# Editing a minibinder against a UPF0235 protein

The starting design was a 90-residue helical minibinder that sat with its third and fourth helices against UPF0235 protein XU11_C0003G0009, from an unclassified Candidatus Dadabacteria organism. All structures and binding outcomes here were computed, and none was measured.

Target sequence (possibly one domain of the protein): MSYSKEESEVTIEVQVQPKSSCDEIFGLQNGRFKVKVTAPPEDGKANERLIELIARALGVSKSYVKIVRGETSRIKILKIKGVDRDKLDSFMRRFTN

Starting binder: SLDEEFDAFFAEYAGERFRLFRGDLRRLAREYILAEEFDEDALMAEQRELAEEFVAGLPEGERDRGYQDFTELYVKFVDFIEEARARRRQ

Predicted complex (target, then binder):
């Protein structure tokens, strides 16, 4: 894969709705991704589904997605390895109205 | 002092781009470093208001990137606050 290059890393802010009917990134509003997860908030279940959903959406391993702030809050900040700024910009444009 | 620690943080991580927010960030740092309990939800709400103000000063095409940049600064800012709190509670 990479030839001795360090991996890119980006930071995103998300707002999570647990106990939803689906797992979905459904919007970007004022710099914050709006995310639904089916799992309840208790015992880190919503967090695990969030990590899985973000990793899948950005095409990276789950181990590359970390919650760095807001572990117990519905508003969270994630760091994501393996994603550069251009990729994140393209991704955000999919949700910009 | 707390102000000197903040000035070093600000020079290293915020710099000229965020100069207009130095006073606000210093006020928040002092408040949250000295608070008995660290209310992260409250701090995140305060940061959100500043981020909105920062972005409002940017061209529309730069606003998504602006939120991103302010969020990156915020993570460093919270790290700074937690570190400063830890030093004072040894």
């Amino acid at each position: 894969m990479s030839y001795s290059k360090e991996e890119s890393e980006v930071t995103i802010e998300v707002q999570v709705q647990p106990k939803s009917s689906c797992d979905e990134i459904f919007g970007l509003q004022n710099g914050r991704f709006k995310v639904k997860v089916t799992a309840p908030p208790e015992d880190g279940k919503a967090n695990e589904r969030l990590i899985e959903l973000i990793a899948r959406a950005l095409g990276v391993s789950k181990s590359y997605v970390k919650i760095v702030r807001g572990e117990t809050s519905r508003i969270k900040i994630l760091k994501i390895k393996g994603v550069d700024r251009d990729k994140l910009d393209s991704f955000m444009r999919r949700f910009t109205n | 002092s707390l102000d000197e620690e903040f000035d070093a943080f600000f020079a290293e991580y915020a710099g000229e781009r965020f100069r207009l927010f130095r006073g606000d960030l210093r006020r928040l740092a002092r408040e949250y470093i000295l608070a008995e309990e660290f209310d992260e939800d409250a701090l995140m709400a305060e940061q959100r208001e500043l981020a909105e103000e920062f972005v409002a000063g940017l061209p529309e095409g730069e606003r998504d990137r602006g939120y991103q940049d302010f969020t990156e600064l915020y993570v460093k800012f919270v790290d700074f606050i937690e570190e400063a709190r830890a030093r004072r509670r040894q």

From helix 3, the binder's Met44 packed on the target's strands at Arg69, Ile75 and Ile77, while Arg48 paired with the target's Glu13. Helix 4 laid Thr71, Tyr74 and Val75 on the target's Ile77. Its early turns met a target helix carrying Arg85, Leu88 and Met92, and its later turns met the target's Arg69.

Each round edited the template, meaning the best design so far, and was compared with it.

## Round 1: valine 78 to isoleucine, glutamate 82 to aspartate

Predicted affinity following these helix 4 edits turned out lower. Ile78 packed on the target's Arg69 as valine had, and Asp82 kept the salt bridge to it. Extra bulk or a shorter acid may have worsened the fit, but the unchanged contacts did not explain the loss.

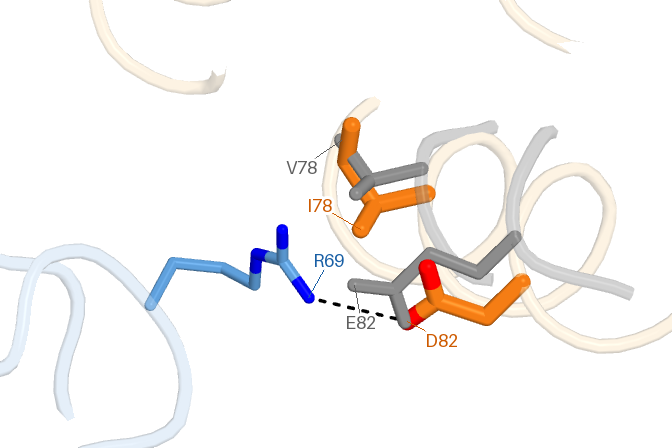
Valine 78 to isoleucine and glutamate 82 to aspartate beside the target's Arg69, with old side chains gray, new ones orange and target residues blue. These views use one predicted model apiece and draw its polar contacts as dashes; the text follows the consensus of the predictions, so the two can differ.

## Round 2: valine 78 to glutamine

Against the template, this variant was modelled as far weaker. Gln78 still packed on the target's Arg69 and added a hydrogen bond to it, as did the backbone of the binder's Val75. However, the binder's Glu82 lost its salt bridge to that arginine. The longer, polar side chain probably drew Arg69 away from a more valuable charged partner.

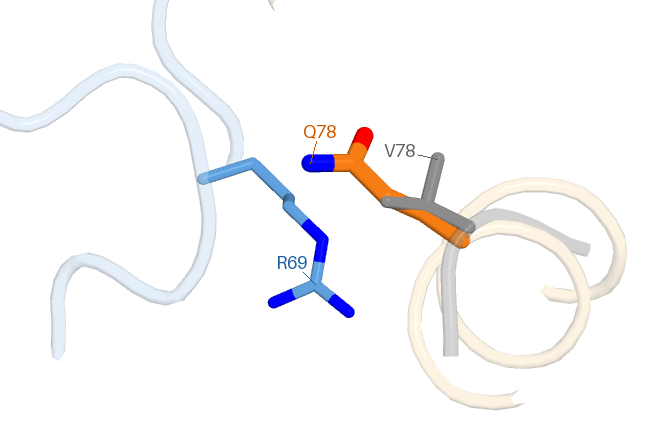
Valine 78 to glutamine, with the target's Arg69.

## Round 3: glutamate 72 to leucine

In predicted binding, the advantage went to the template by a wide margin. Glu72, on helix 4, had packed on the target's Thr11 and formed a salt bridge with its Arg85. Leu72 made only a backbone hydrogen bond to Thr11, and the binder's Lys76 came close to the like-charged Lys79 of the target. Removing an acid from this positive neighbourhood was the likely cost.

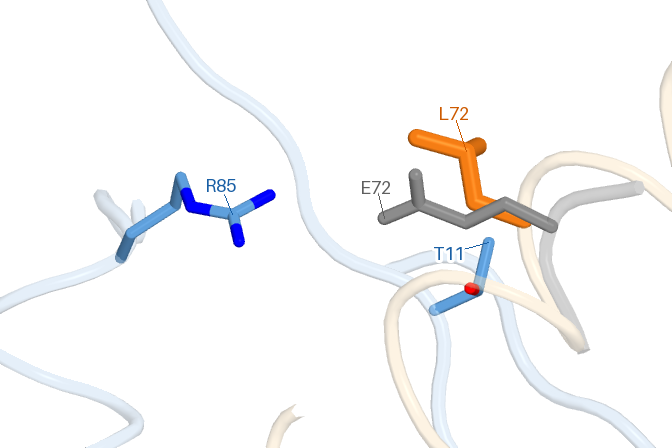
Glutamate 72 to leucine, with the target's Thr11 and Arg85.

## Round 4: tyrosine 67 to tryptophan, valine 78 to alanine

With this pair, computed affinity improved over the template. Trp67 lay on the target's loop at Asn30 and Gly31, as tyrosine had, and Ala78 still packed on the target's Arg69. The binder's Lys76 again approached the target's Lys79. A broader ring could cover the loop better, and alanine could leave the arginine more room, but neither edit was tested alone. Both were carried into the new template.

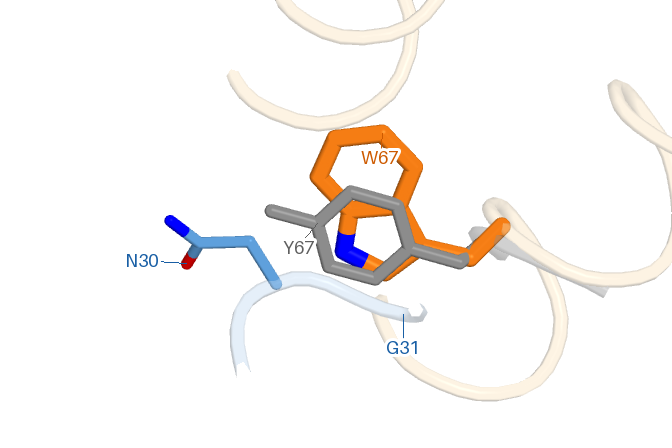
Tyrosine 67 to tryptophan, with the target's Asn30 and Gly31.

## Round 5: phenylalanine 38 to valine, aspartate 69 to glutamate

These edits modified a binder loop and helix 4, and expected affinity fell. Phe38 had grazed the target's Arg69, and Asp69 had formed a salt bridge with the target's Arg85; neither replacement held a steady contact. The binder's Glu40 also lost the bridge it made to Arg69 in the template. Either site could have been responsible.

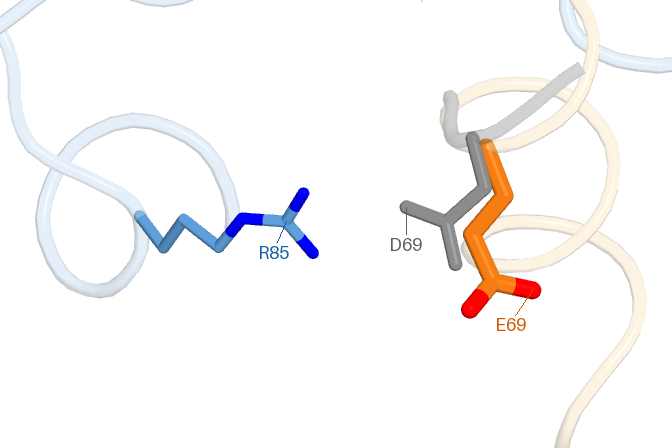
Aspartate 69 to glutamate, with the target's Arg85.

## Round 6: glutamate 40 to tryptophan, tryptophan 67 to serine

Predicted affinity came out far lower, and the binder could not be placed reliably. Glu40, on helix 3, had paired with the target's Arg69 and hydrogen-bonded to the backbone of its Gly70. Trp67 had covered the target's Asn30 and Gly31. Trading an acid for a bulky ring while stripping the ring from position 67 plausibly disturbed both sites.

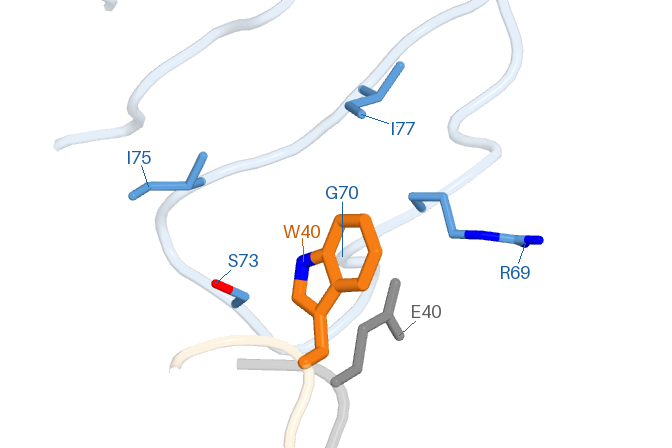
Glutamate 40 to tryptophan, with the target's Arg69, Gly70 and Ser73 among the residues drawn.

## Round 7: methionine 44 to leucine

Variant and template were about equivalent in modelled binding. Met44 had packed on the target's Ile75 and Ile77, whereas the shorter leucine reached only Ile75. The binder's Glu40 gained packing on the target's Arg69, and Arg48 on the target's Glu13 and Arg32, perhaps compensating. The template kept methionine.

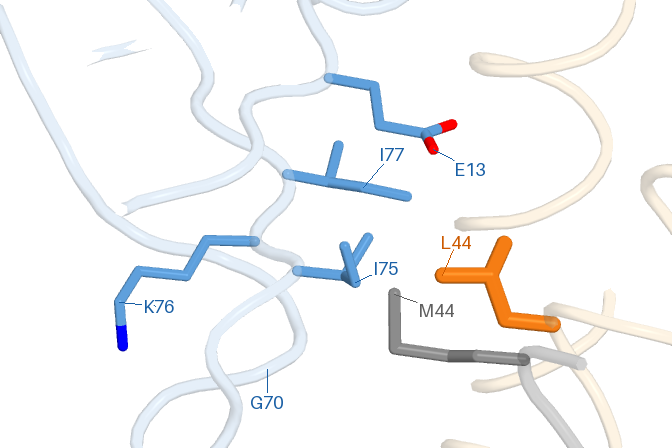
Methionine 44 to leucine, with target residues including Ile75 and Ile77.

## Round 8: aspartate 69 to serine

The predicted comparison was essentially a tie, and aspartate stayed. Ser69 gave up the salt bridge to the target's Arg85 and made no lasting contact. That bridge appeared dispensable, possibly because the binder's Glu72 also paired with Arg85. Its loss alone was therefore an unlikely explanation for round 5.

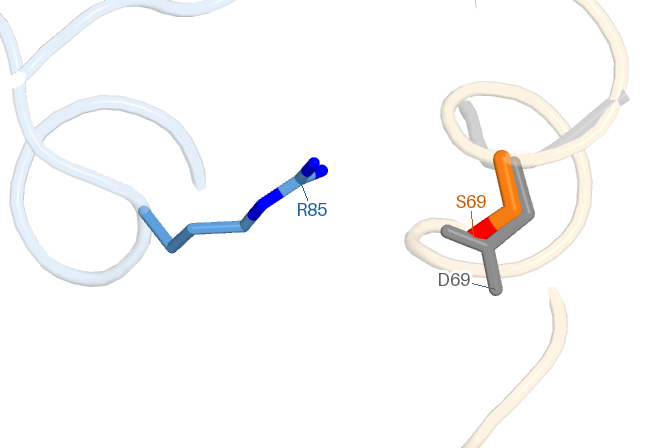
Aspartate 69 to serine, with the target's Arg85.

## Round 9: glutamate 40 to histidine, threonine 71 to tryptophan

Computed affinity was greatly diminished, with no dependable arrangement of the complex. Histidine, usually neutral, removed the charge that had paired with the target's Arg69. Thr71 had sat against the target's Ile77 in the middle of the interface, where tryptophan may not have fitted. The two effects could not be separated.

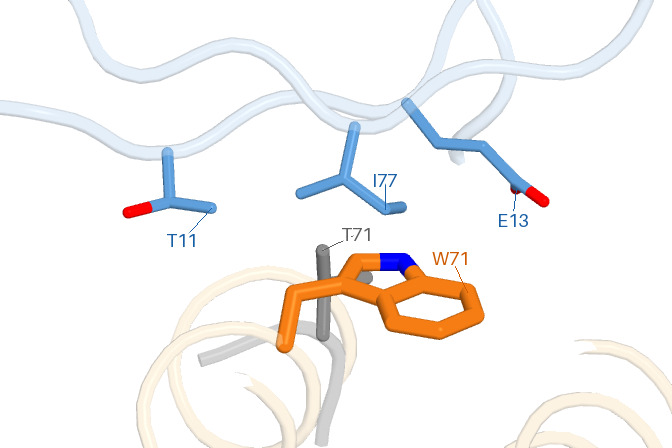
Threonine 71 to tryptophan, with the target's Thr11, Glu13 and Ile77.

## Round 10: glutamate 82 to arginine

This edit reversed a charge on helix 4, and expected affinity fell steeply. Glu82 had formed a salt bridge with the target's Arg69; with arginine there, no convincing binding mode emerged. Repulsion between the arginines was the likely reason, consistent with the large loss when this bridge disappeared in round 2.

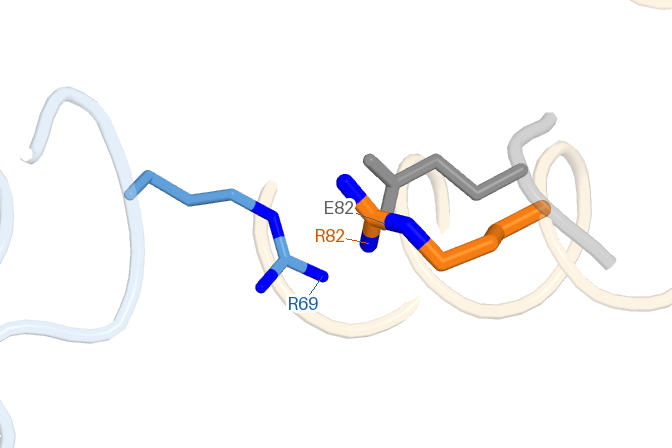
Glutamate 82 to arginine, with the target's Arg69.

## Round 11: arginine 48 to glutamate, glutamate 72 to tyrosine

Affinity after these edits was predicted to be much lower. Arg48 had paired with the target's Glu13 and hydrogen-bonded to its Asn30 backbone, despite lying near its Arg32. Glu48 paired with Arg32 instead, but faced the like charge of Glu13 and lost the backbone bond. Tyr72 only brushed the target's Thr11 and lost the bridge to its Arg85. The binder's Asp41 also lost a hydrogen bond to the target's Ser73. Given round 3, removing Glu72 might have accounted for much of the drop.

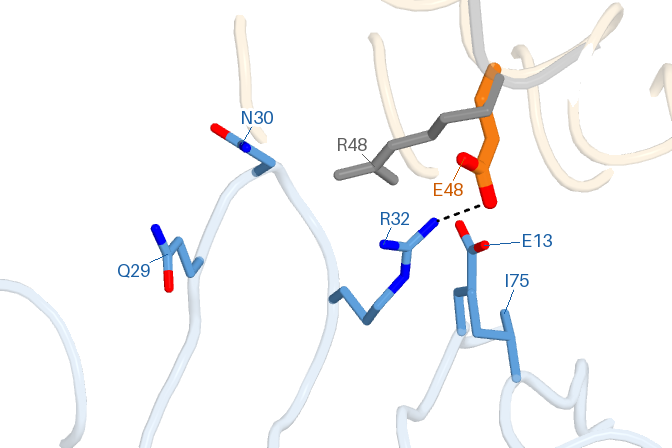
Arginine 48 to glutamate, with target residues including Glu13, Asn30 and Arg32.

## Round 12: aspartate 41 to asparagine, arginine 48 to glutamine

Next to the template, this helix 3 variant was modelled as weaker. Asn41 preserved the hydrogen bond to the target's Ser73. Gln48 packed on and hydrogen-bonded to the target's Arg32, but gave up the Glu13 salt bridge and the Asn30 backbone bond. The contacts pointed toward position 48, without isolating it.

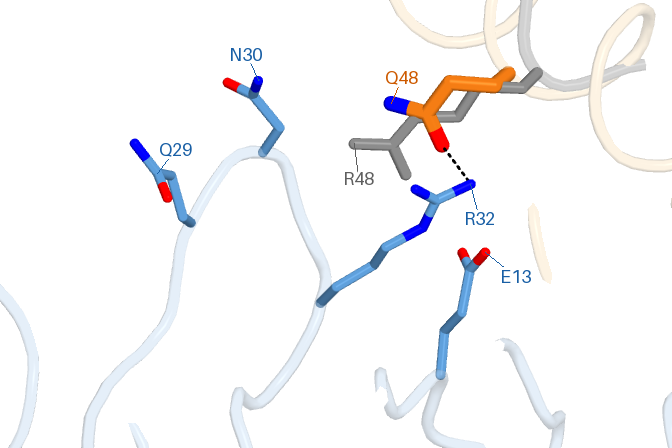
Arginine 48 to glutamine, with the target's Glu13, Gln29, Asn30 and Arg32.

## Round 13: phenylalanine 38 to leucine, glutamate 72 to leucine

The template held a large advantage in predicted binding. Leu38 lost phenylalanine's light touch on the target's Arg69. Leu72 scarcely met the target's Thr11 and could not pair with its Arg85, and the binder's Asp41 let go of the target's Ser73. The result echoed round 3, where leucine 72 alone had been very costly.

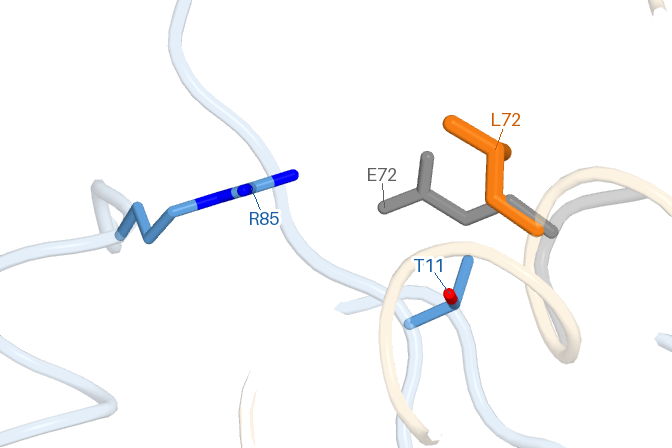
Glutamate 72 to leucine, with the target's Thr11 and Arg85.

## Round 14: arginine 48 to glutamine

With this edit alone, computed affinity was diminished. Gln48 kept the bond to the target's Asn30 backbone and replaced the like-charge contact at Arg32 with packing and a hydrogen bond. What it lacked was the salt bridge to the target's Glu13, which apparently outweighed those gains. This edit was thus sufficient to explain round 12.

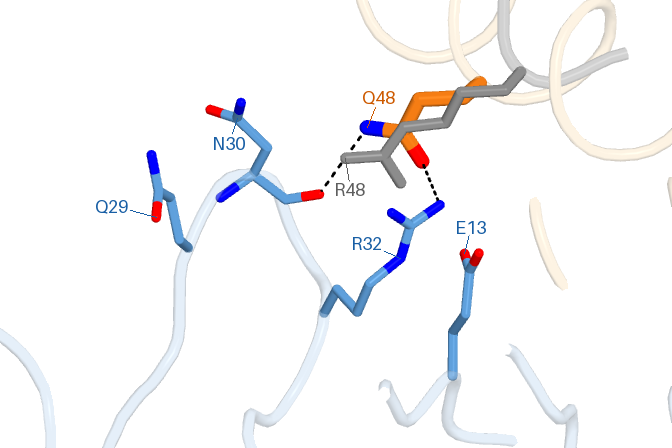
Arginine 48 to glutamine, with target residues including Glu13, Asn30 and Arg32.

## Round 15: methionine 44 to glutamine

This edit made a helix 3 position polar, and expected affinity held roughly steady. Gln44 packed on the target's Ile75, lost Ile77 and gained a hydrogen bond to the target's Glu13. As with leucine, touching Ile75 seemed to be enough. Methionine remained in the template.

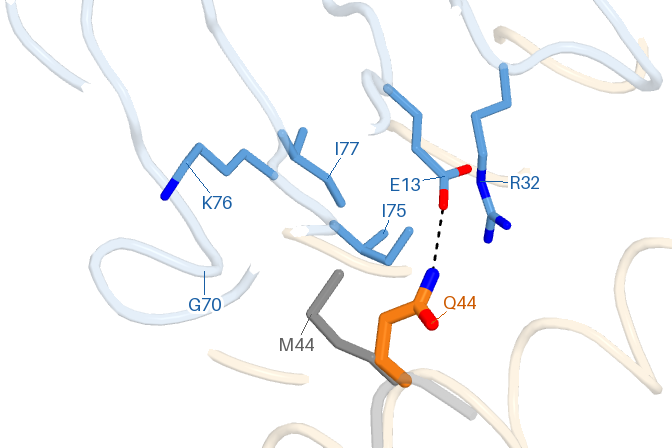
Methionine 44 to glutamine, with target residues including Glu13, Ile75 and Ile77.

## Round 16: methionine 44 to valine, alanine 78 to glutamine

Predicted affinity proved far lower, and the model settled on no trustworthy complex. Valine may have been too short to replace methionine on the target's Ile75 and Ile77. Glutamine added polar bulk where alanine had rested on the target's Arg69. Its poor showing in round 2 made it the likelier cause, though valine was never tested alone.

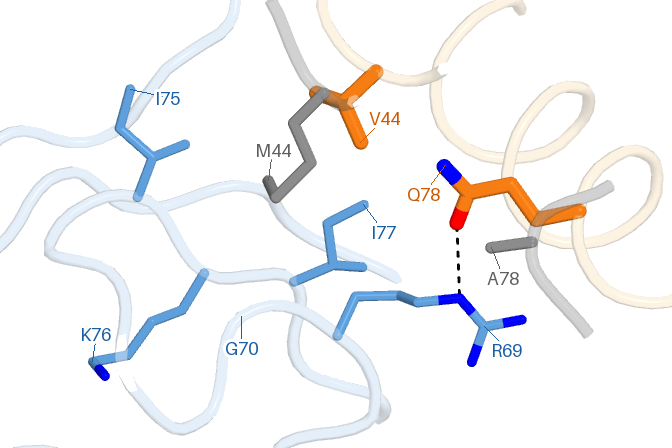
Alanine 78 to glutamine and methionine 44 to valine, with target residues including Arg69, Ile75 and Ile77.

## Round 17: aspartate 64 to leucine

Against the template, this variant was modelled as stronger. Asp64, early in helix 4, had packed only on the target's Met92. Leucine covered Met92, Arg93 and Thr96, and the binder's Gln68 also came to pack on Met92. A nonpolar side chain probably suited this surface because it could bury the methionine without stripping water from a charge. The variant became the template.

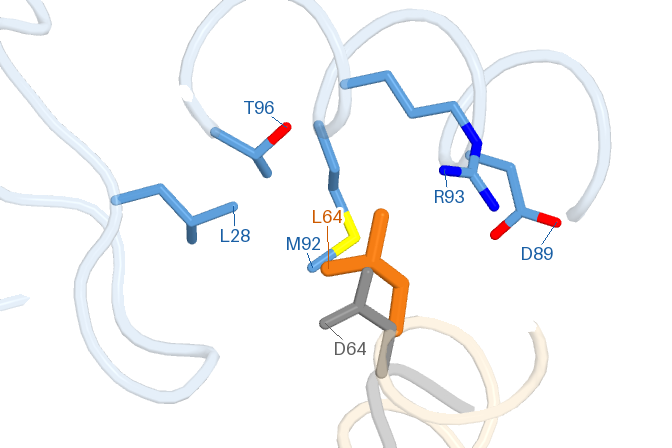
Aspartate 64 to leucine, with target residues including Met92, Arg93 and Thr96.

## Round 18: phenylalanine 38 to leucine, glutamate 40 to glutamine

In predicted binding, the advantage lay with the template. Phe38 had skimmed the target's Arg69 and Glu40 had formed a salt bridge with it, while neither Leu38 nor Gln40 kept a steady contact. Glutamine has nearly the shape of glutamate, so the missing charge was a plausible cause, but the loop edit may have contributed.

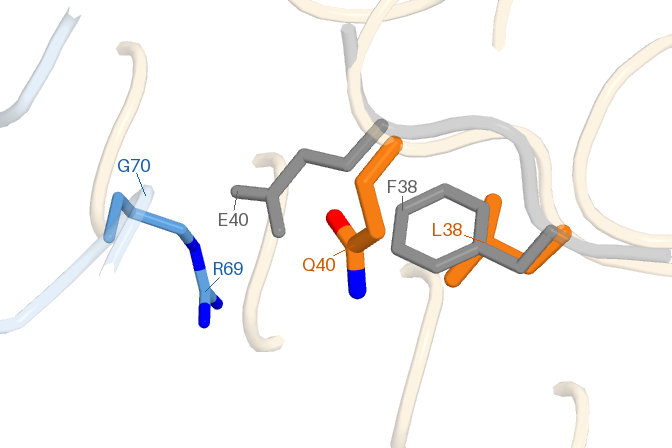
Glutamate 40 to glutamine and phenylalanine 38 to leucine, with the target's Arg69 and Gly70.

## The final design

The best design came from round 17 and carried aspartate 64 to leucine, tyrosine 67 to tryptophan and valine 78 to alanine. It was predicted to bind far better than the start, through a confidently modelled interface.

Final binder: SLDEEFDAFFAEYAGERFRLFRGDLRRLAREYILAEEFDEDALMAEQRELAEEFVAGLPEGERLRGWQDFTELYVKFADFIEEARARRRQ

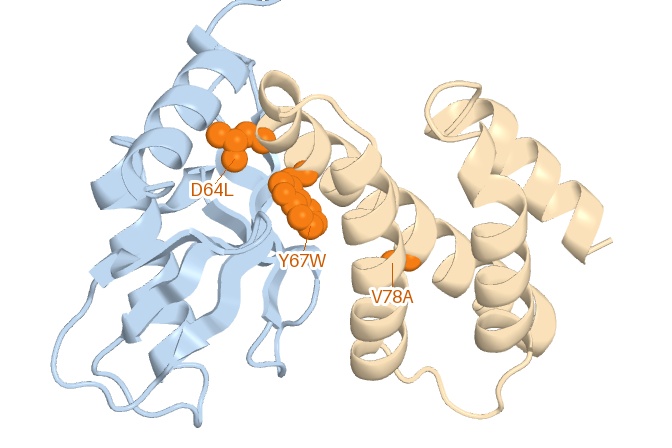
The final complex, with the target pale blue, the binder pale orange and side chains that differ from the start as orange spheres.

## What this target wants from a binder

The predictions favored matching the target's charges. Its Arg69 was best served by the binder's Glu82 and Glu40, alongside the untested Asp79, although Glu40 was only ever changed with another residue. Its Arg85 called for Glu72, while Asp69 was replaceable by serine. Its Glu13 was best met by Arg48, even with the target's Arg32 nearby.

Between these pairs, the binder's Met44, Thr71, Tyr74 and Val75 covered the target's nonpolar strand surface around Ile77, with position 44 also accepting leucine or glutamine. The models preferred leucine at binder position 64 against the target's Met92. They also favored, as a pair, a large aromatic at 67 over the target's Asn30 and Gly31 and a small side chain at 78.

The predictions argued against glutamine at binder position 78, a positive charge at 82, uncharged replacements at 72 and losing the positive charge at 48. Bulky rings at 40 or 71 and replacements of Phe38 were suspect, though tested only in combination. At positions 48 and 78, new hydrogen bonds did not make up for a lost salt bridge.